# Side-chain replacements in a minibinder against a mycobacterial HypC/HybG/HupF chaperone

The target is a HypC/HybG/HupF family hydrogenase formation chaperone from Mycobacterium sp.: MCLGIPGQVVAMMSGYGGQLVLVDVAGEQRPVNIGMLPDETFDAGDWVIIHMGFVVEKTDARGAAAAMAGLRLMGSGLDEDP

The starting design is a helical minibinder of 76 residues: SSPELEELRELARSGEPQDIYNAYLNYLSSGGDEREAREIGEEAIRRAEEEGDEEEAAELRDAVEFIERFYRRYYQ

Predicted structure:
């Protein structure tokens, strides 16, 4: 499992059966698919880890900060570990 | 389920990768047929290869594999 990009849920979106949420990633808002975690619920303010446009993990502010710190150390913002 | 399949087929023909794999998961999660979804995903990959868009083909291939791996954990 590669480390993903941290983000914070802003709002639910319509489309694809309610599988899209708007997520703030480093100050930019983008749609992200939550369908891979069908047993999770998402609300505005929740912290998530994103890979390939999908949420792969719910986390908290500490986890998001740790993920961001790791991305800064790598210089690209992406982890290539599959 | 028919509308989800029709959308996936349409996007596989001419859609952007993100839209394709969003529709792919949407079809599967709505009770879609895994075999048919895989066939459509492979058609999208072949089209990208035929158009010479090797980056798109690679992205689609990775996304289909990623979705199928996670899908089996949650929808099986």
């Amino acid at each position: 499992m590669c480390l993903g990009i941290p983000g914070q849920v802003v709002a639910m979106m319509s489309g694809y059966g309610g599988q899209l949420v708007l997520v703030d990633v480093a100050g930019e808002q983008r749609p992200v698919n939550i369908g891979m975690l069908p047993d999770e619920t998402f609300d505005a303010g929740d912290w998530v880890i994103i890979h390939m446009g999908f949420v792969v993990e719910k986390t908290d502010a500490r986890g998001a900060a740790a993920a961001m710190a790791g991305l800064r150390l790598m210089g690209s913002g992406l982890d290539e570990d599959p | 389920s028919s509308p989800e399949l029709e959308e996936l087929r349409e996007l596989a023909r001419s859609g952007e990768p993100q839209d394709i794999y969003n529709a792919y998961l949407n079809y599967l999660s709505s009770g879609g047929d895994e075999r048919e979804a895989r066939e459509i995903g492979e058609e999208a990959i072949r089209r990208a290869e035929e158009e010479g868009d090797e980056e798109e083909a690679a992205e689609l291939r990775d996304a289909v594999e990623f979705i199928e791996r996670f899908y089996r954990r949650y929808y099986q």

The site spans strands and loops of the target. Target M36, M52 and F54 form a nonpolar patch, covered by binder Y21 and L25 from helix 2 and F66, I67 and F70 from helix 4. Nearby, binder N22 and N26 lie against target Y16, while binder N22 and S29 hydrogen-bond to target N33 and Q19, respectively.

All structures and effects on binding here are computational judgments of a predicted interface, not measurements. Each variant is made from, and compared with, the working design, meaning the best so far.

## 1. Positions 7, 19, 25 and 26

A first look at E to Q at position 7, D to I at 19, L to F at 25 and N to S at 26 predicts weaker binding. Binder E7, D19 and N26 all reach target Y16, though D19 only just, and binder L25 covers target G35, M36 and F54. The variant cannot be placed reliably on the target, so its contacts offer no explanation.

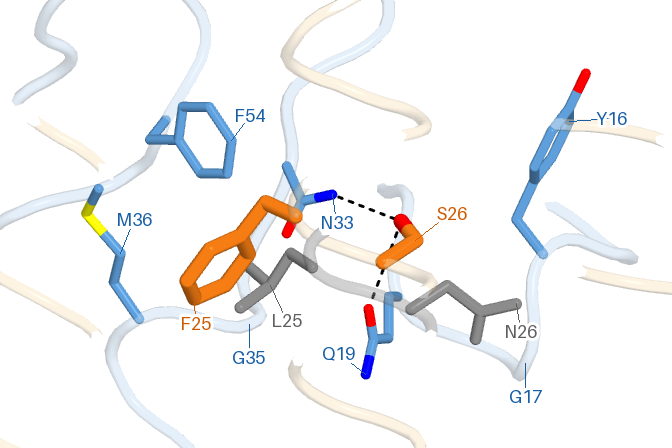
Binder L to F at 25 and N to S at 26, with old side chains gray, new ones orange and target residues, including Y16, M36 and F54, blue. The close-ups each come from a single predicted structure, whose polar contacts are dashed; the text counts only contacts that most of the models share.

## 2. Positions 25 and 62

Swap in L to H at position 25 and D to E at 62, and the binder is predicted to end up weaker. No dependable pose emerges. Histidine may be too polar for the patch that leucine covers, but the second replacement could also disturb the contact between binder D62 and target M52.

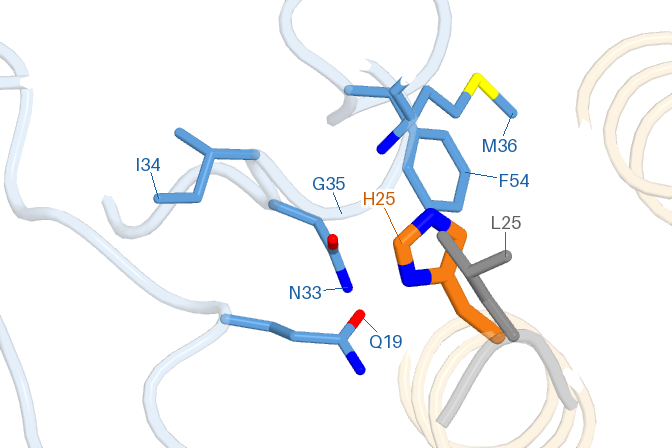
Binder L to H at 25, overlaid on the earlier pose, near target G35, M36 and F54.

## 3. Positions 23, 26 and 70

The computed verdict on A to V at position 23, N to Q at 26 and F to V at 70 is reduced binding. The first two positions face target Y16, and the third rests on target M36. Valine is shorter than phenylalanine and favors helices less than alanine; either could matter, but the new pose is uncertain.

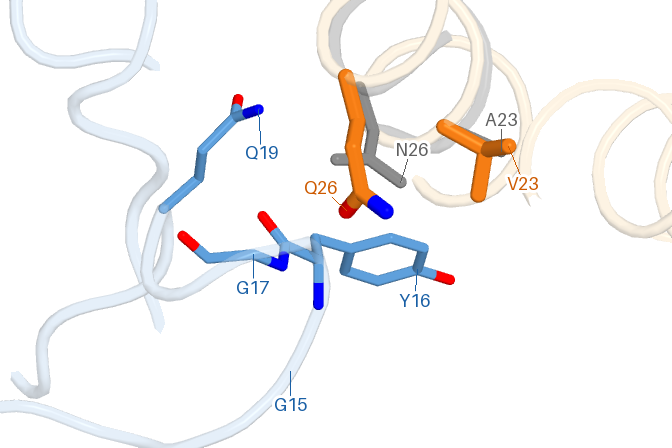
Binder N to Q at 26 and A to V at 23, overlaid on the earlier pose, near target Y16 and G17.

## 4. Positions 23 and 59

In the prediction, A to W at position 23 with E to L at 59 seems to hurt binding. Binder A23 just grazes target Y16, and binder E59 has no lasting contact. Tryptophan may be too bulky here, although there is no trustworthy pose to confirm it.

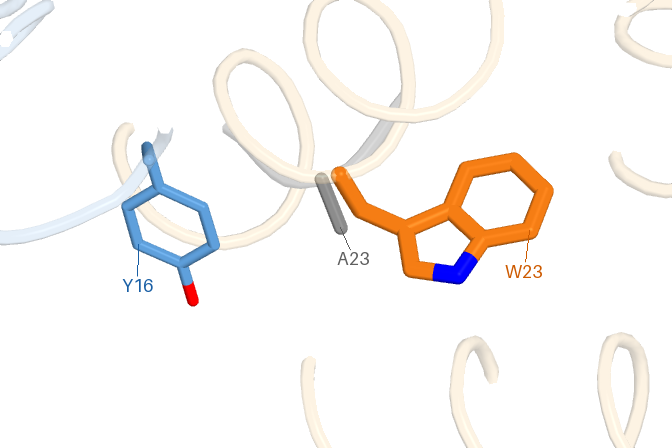
Binder A to W at 23, overlaid on the earlier pose, beside target Y16.

## 5. Positions 21 and 26

With Y to K at position 21 and N to L at 26, the modelled binder ends up much stronger. Binder K21 keeps the tyrosine's contact with target F54 and adds a hydrogen bond to the backbone of target M52, a natural task for an amino group on a flexible chain. Binder L26 meets target Y16, as asparagine does, but offers the ring a nonpolar surface. Their contributions are not separated, and both enter the working design.

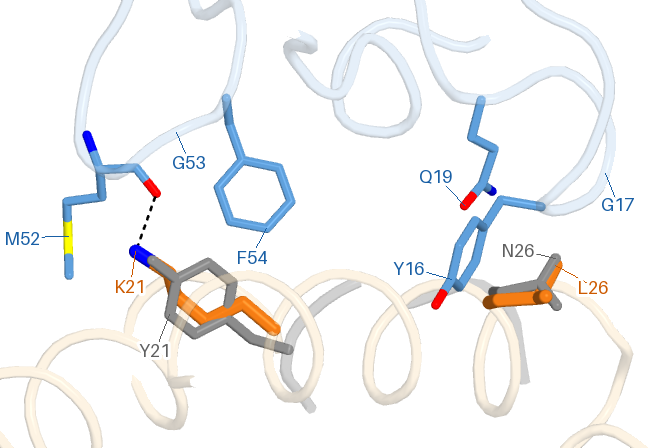
Binder Y to K at 21 and N to L at 26, near target Y16, M52 and F54.

## 6. Position 70

The verdict on F to Y at position 70 is essentially unchanged predicted binding. Both rings lie on target M36, and tyrosine also reaches target V56. The hydroxyl appears tolerated, but an extra contact need not bring a benefit. The working design keeps F70.

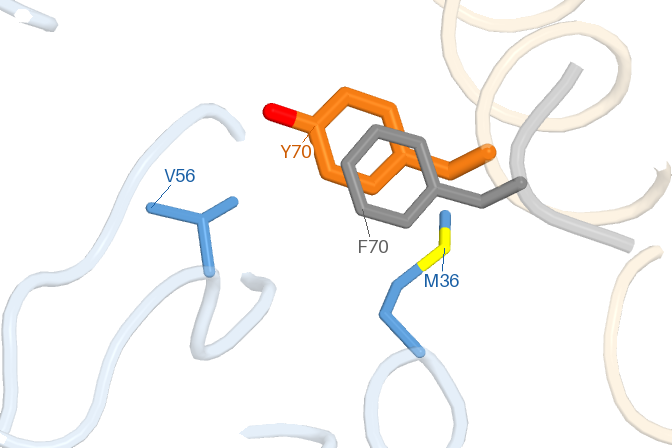
Binder F to Y at 70, beside target M36 and V56.

## 7. Positions 18 and 21

Modelling suggests that Q to E at position 18 with K to L at 21 hurts binding. Leucine still touches target F54, but its side chain cannot hydrogen-bond to the backbone of target M52. That loss is a plausible cause, though not an isolated one: binder residue 18 also trades glancing contacts with target M52 and G53 for one with target P31.

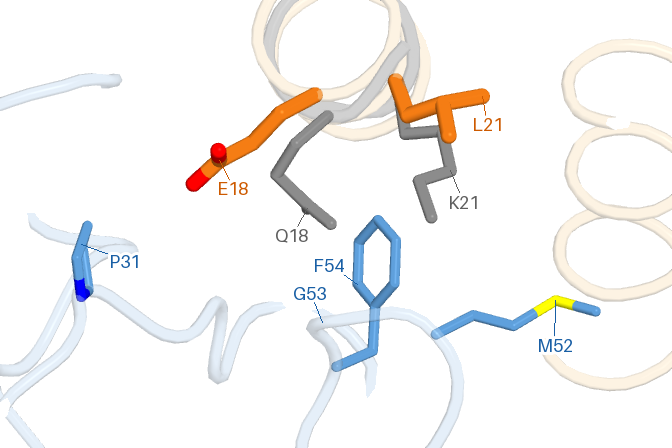
Binder K to L at 21 and Q to E at 18, near target P31, M52 and F54.

## 8. Positions 19, 21 and 26

Introduce D to E at position 19, K to V at 21 and L to N at 26, and the binder is expected to be much weaker. The variant, which finds no convincing pose, lacks both the lysine that bonds to target M52 and the leucine against target Y16. These probably matter more than binder D19, which only brushes that tyrosine.

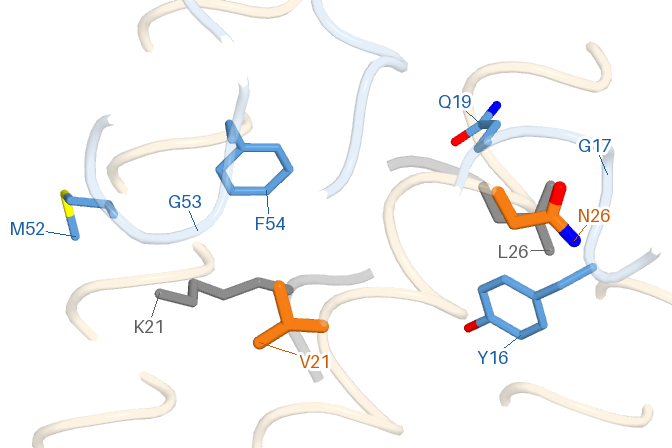
Binder K to V at 21 and L to N at 26, near target Y16, M52 and F54.

## 9. Positions 7, 25, 59 and 66

For E to Q at position 7, L to F at 25, E to Q at 59 and F to K at 66, the computed verdict is greatly reduced binding. The two glutamates hardly meet the target, whereas binder F66 nestles among target M36, H51, M52, F54 and V56. Burying a charge there is probably costly, but the pose is unresolved and the blame cannot be assigned.

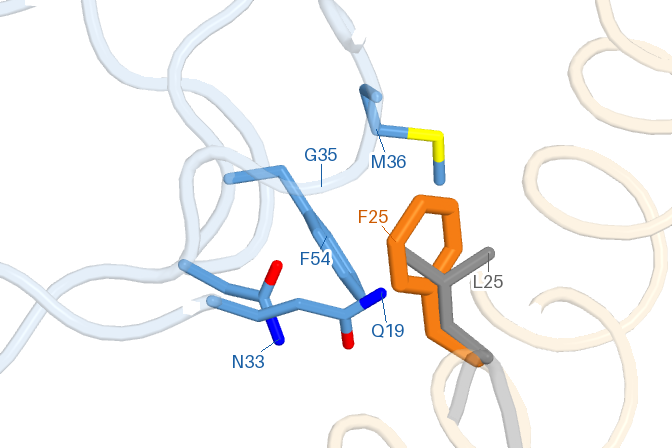
Binder L to F at 25, overlaid on the earlier pose, near target G35, M36 and F54.

## 10. Position 21

On its own, K to V at position 21 seems to hurt predicted binding severely. Lysine bonds to the backbone of target M52 and leans on target F54; with valine, no reliable complex is found. Tyrosine and leucine also lack that bond yet still touch target F54, so valine's short reach or poor fit to a helix may add to the cost.

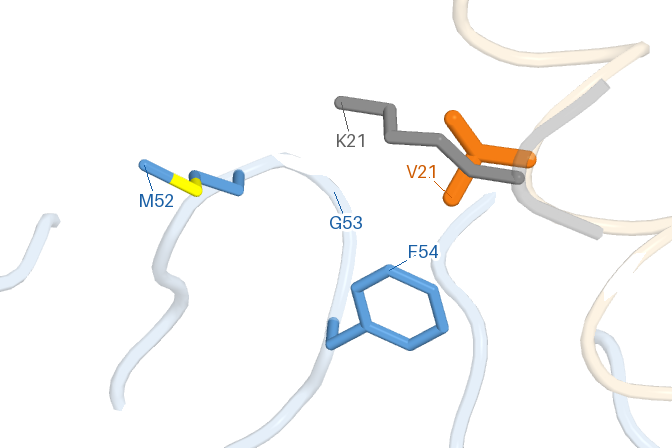
Binder K to V at 21, near target M52, G53 and F54.

## 11. Positions 22 and 74

Swap in N to Y at position 22 and Y to M at 74, and the modelled binder ends up far weaker. Binder N22 lies against target Y16 and hydrogen-bonds to target N33, a geometry that a large ring is unlikely to reproduce. Binder Y74 rests on target P38, however, and either replacement could explain why the variant has no clear placement.

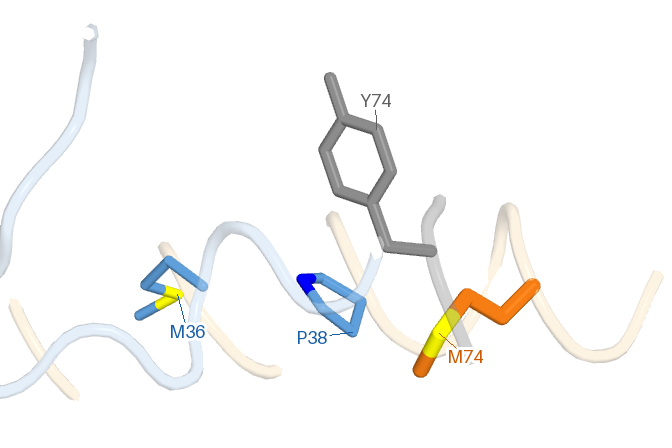
Binder Y to M at 74, overlaid on the earlier pose, near target M36 and P38.

## 12. Positions 7, 26 and 67

The predicted result of E to Q at position 7, L to P at 26 and I to E at 67 is sharply reduced binding. The pose is uncertain, but chemistry suggests two causes. Proline can distort helix 2 where it meets target Y16, and glutamate puts a charge where binder I67 covers target M36 and F54.

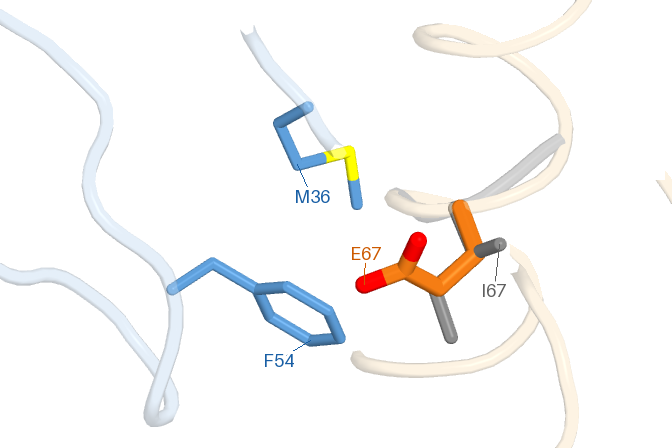
Binder I to E at 67, overlaid on the earlier pose, beside target M36 and F54.

## 13. Positions 25, 29, 66 and 70

Together, L to Q at position 25, S to T at 29, F to Q at 66 and F to M at 70 are predicted to hurt binding badly. Binder L25, F66 and F70 all touch target M36. Turning two of them into polar amides plausibly undermines this nonpolar cluster, although the new contacts cannot be established.

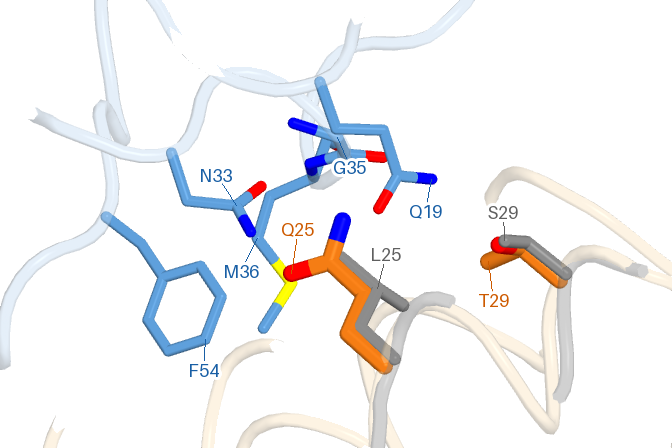
Binder L to Q at 25 and S to T at 29, overlaid on the earlier pose, near target Q19, M36 and F54.

## 14. Position 29

With only S to T at position 29, the binder comes out stronger in the prediction. Threonine keeps serine's hydrogen bond to target Q19, while binder L25 loses contact with target M36, so the contacts do not explain the gain. T29 joins the working design. Its presence in variant 13 shows that a losing combination can conceal a useful replacement.

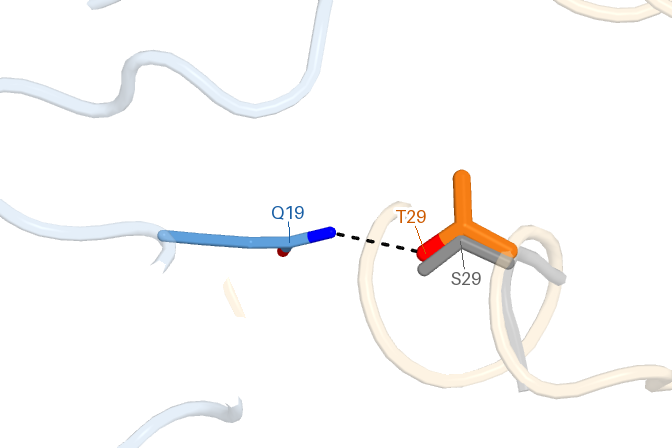
Binder S to T at 29, beside target Q19.

## 15. Positions 10, 25, 53 and 66

The computed verdict on E to R at position 10, L to F at 25, D to R at 53 and F to M at 66 is improved binding. Binder F25 keeps leucine's contacts with target G35 and F54 and adds target Q19 and M36. Binder M66 retains the old ring's partners except target V56. Elsewhere, binder D62 settles against target M52, and binder K21 leaves target F54. Neither arginine makes a stable contact, though both make the binder less negative.

All four replacements are carried forward, with the credit undivided. F25 also appears in variants 1 and 9, so its value may depend on its companions or be masked by them.

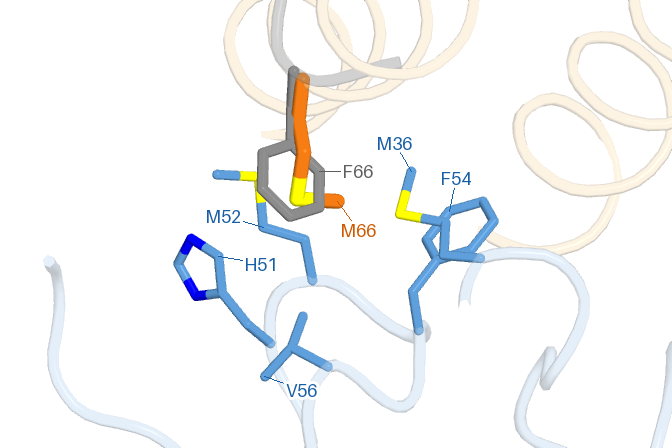
Binder F to M at 66, among target M36, H51, M52, F54 and V56.

## 16. Positions 26, 64 and 74

As modelled, L to F at position 26, V to L at 64 and Y to R at 74 seem to help binding. Binder F26 extends leucine's contact with target Y16 to target G17, as suits a broad ring. Binder R74 forms a salt bridge with target D39, replacing a tyrosine that by now has no consistent partner. Position 64 makes no regular contact before or after, while binder Q18 and A63 gain packing against target G53 and M52, respectively. All three replacements enter the working design, none having been tested alone.

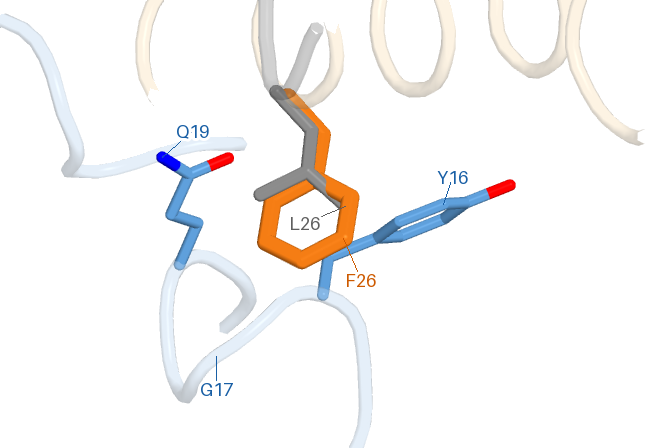
Binder L to F at 26, near target Y16, G17 and Q19.

## 17. Positions 25, 59 and 70

Introduce F to Q at position 25, E to I at 59 and F to S at 70, and the binder is predicted to become far weaker. Binder E59 only skims target M52, but both rings lie on target M36. Exchanging them for polar side chains probably uncovers the nonpolar patch, consistent with the lack of a credible pose.

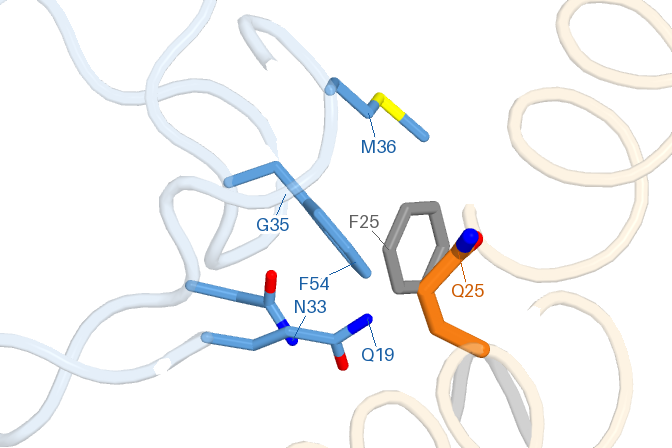
Binder F to Q at 25, overlaid on the earlier pose, near target Q19, M36 and F54.

## 18. Position 25

The verdict on F to E at position 25 is a large fall in predicted binding. Phenylalanine spans target Q19, G35, M36 and F54, whereas the glutamate variant has no well-defined pose. This single replacement isolates the position's importance, probably because it both removes packing and brings a charge to a largely nonpolar surface.

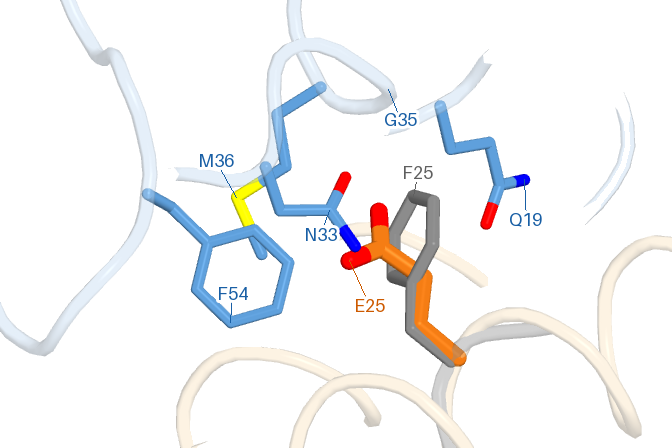
Binder F to E at 25, overlaid on the earlier pose, near target G35, M36 and F54.

## 19. Position 22

By computation, N to S at position 22 seems to hurt binding. Serine still touches target Y16 but loses asparagine's contact with target L20 and its hydrogen bond to target N33. Polarity alone appears insufficient: the side chain must also reach its partner. N22 stays.

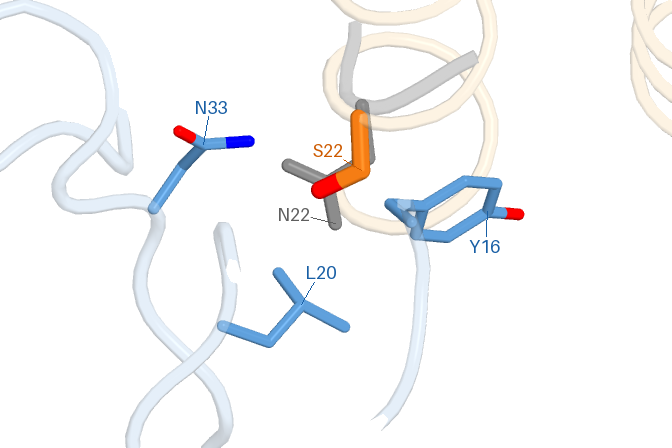
Binder N to S at 22, near target Y16, L20 and N33.

## What the target favors

The best design is variant 16, predicted to bind far better than the start and with a confidently modelled interface: SSPELEELRRLARSGEPQDIKNAYFFYLTSGGDEREAREIGEEAIRRAEEEGREEEAAELRDALEMIERFYRRRYQ

Its new residues are R10, K21, F25, F26, T29, R53, L64, M66 and R74.

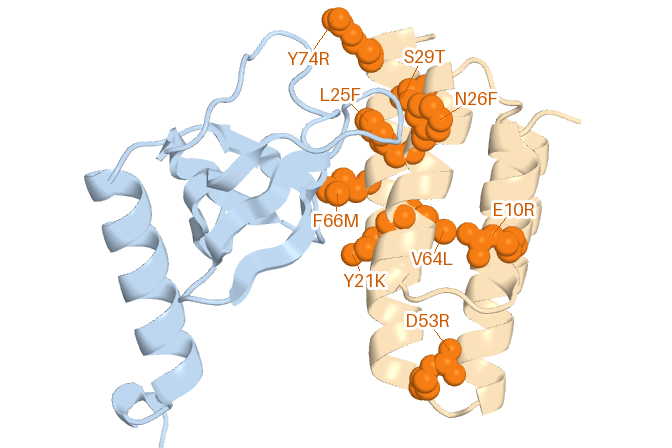
The whole final complex, with the target pale blue, the binder pale orange and side chains that differ from the start as orange spheres.

The predictions favor a nonpolar center, with binder F25, M66, I67 and F70 gathered on the patch formed by target M36, M52 and F54. Position 25 accommodates leucine or phenylalanine, position 66 phenylalanine or methionine, and position 70 phenylalanine or tyrosine. Against target Y16, the improved designs carry leucine or phenylalanine at binder position 26.

Around this center, they favor polar groups of suitable reach: binder K21 for the backbone of target M52, binder N22 for target N33, and binder T29 for target Q19. Single replacements support each of these choices. Binder R74 opposite target D39 is supported only as part of a group.

The clearest things to avoid, according to the predictions, are glutamate at binder position 25, valine at 21 and serine at 22. Combined replacements also caution, less directly, against proline in helix 2, added bulk at positions 22 and 23, and charged or small polar side chains in the nonpolar center.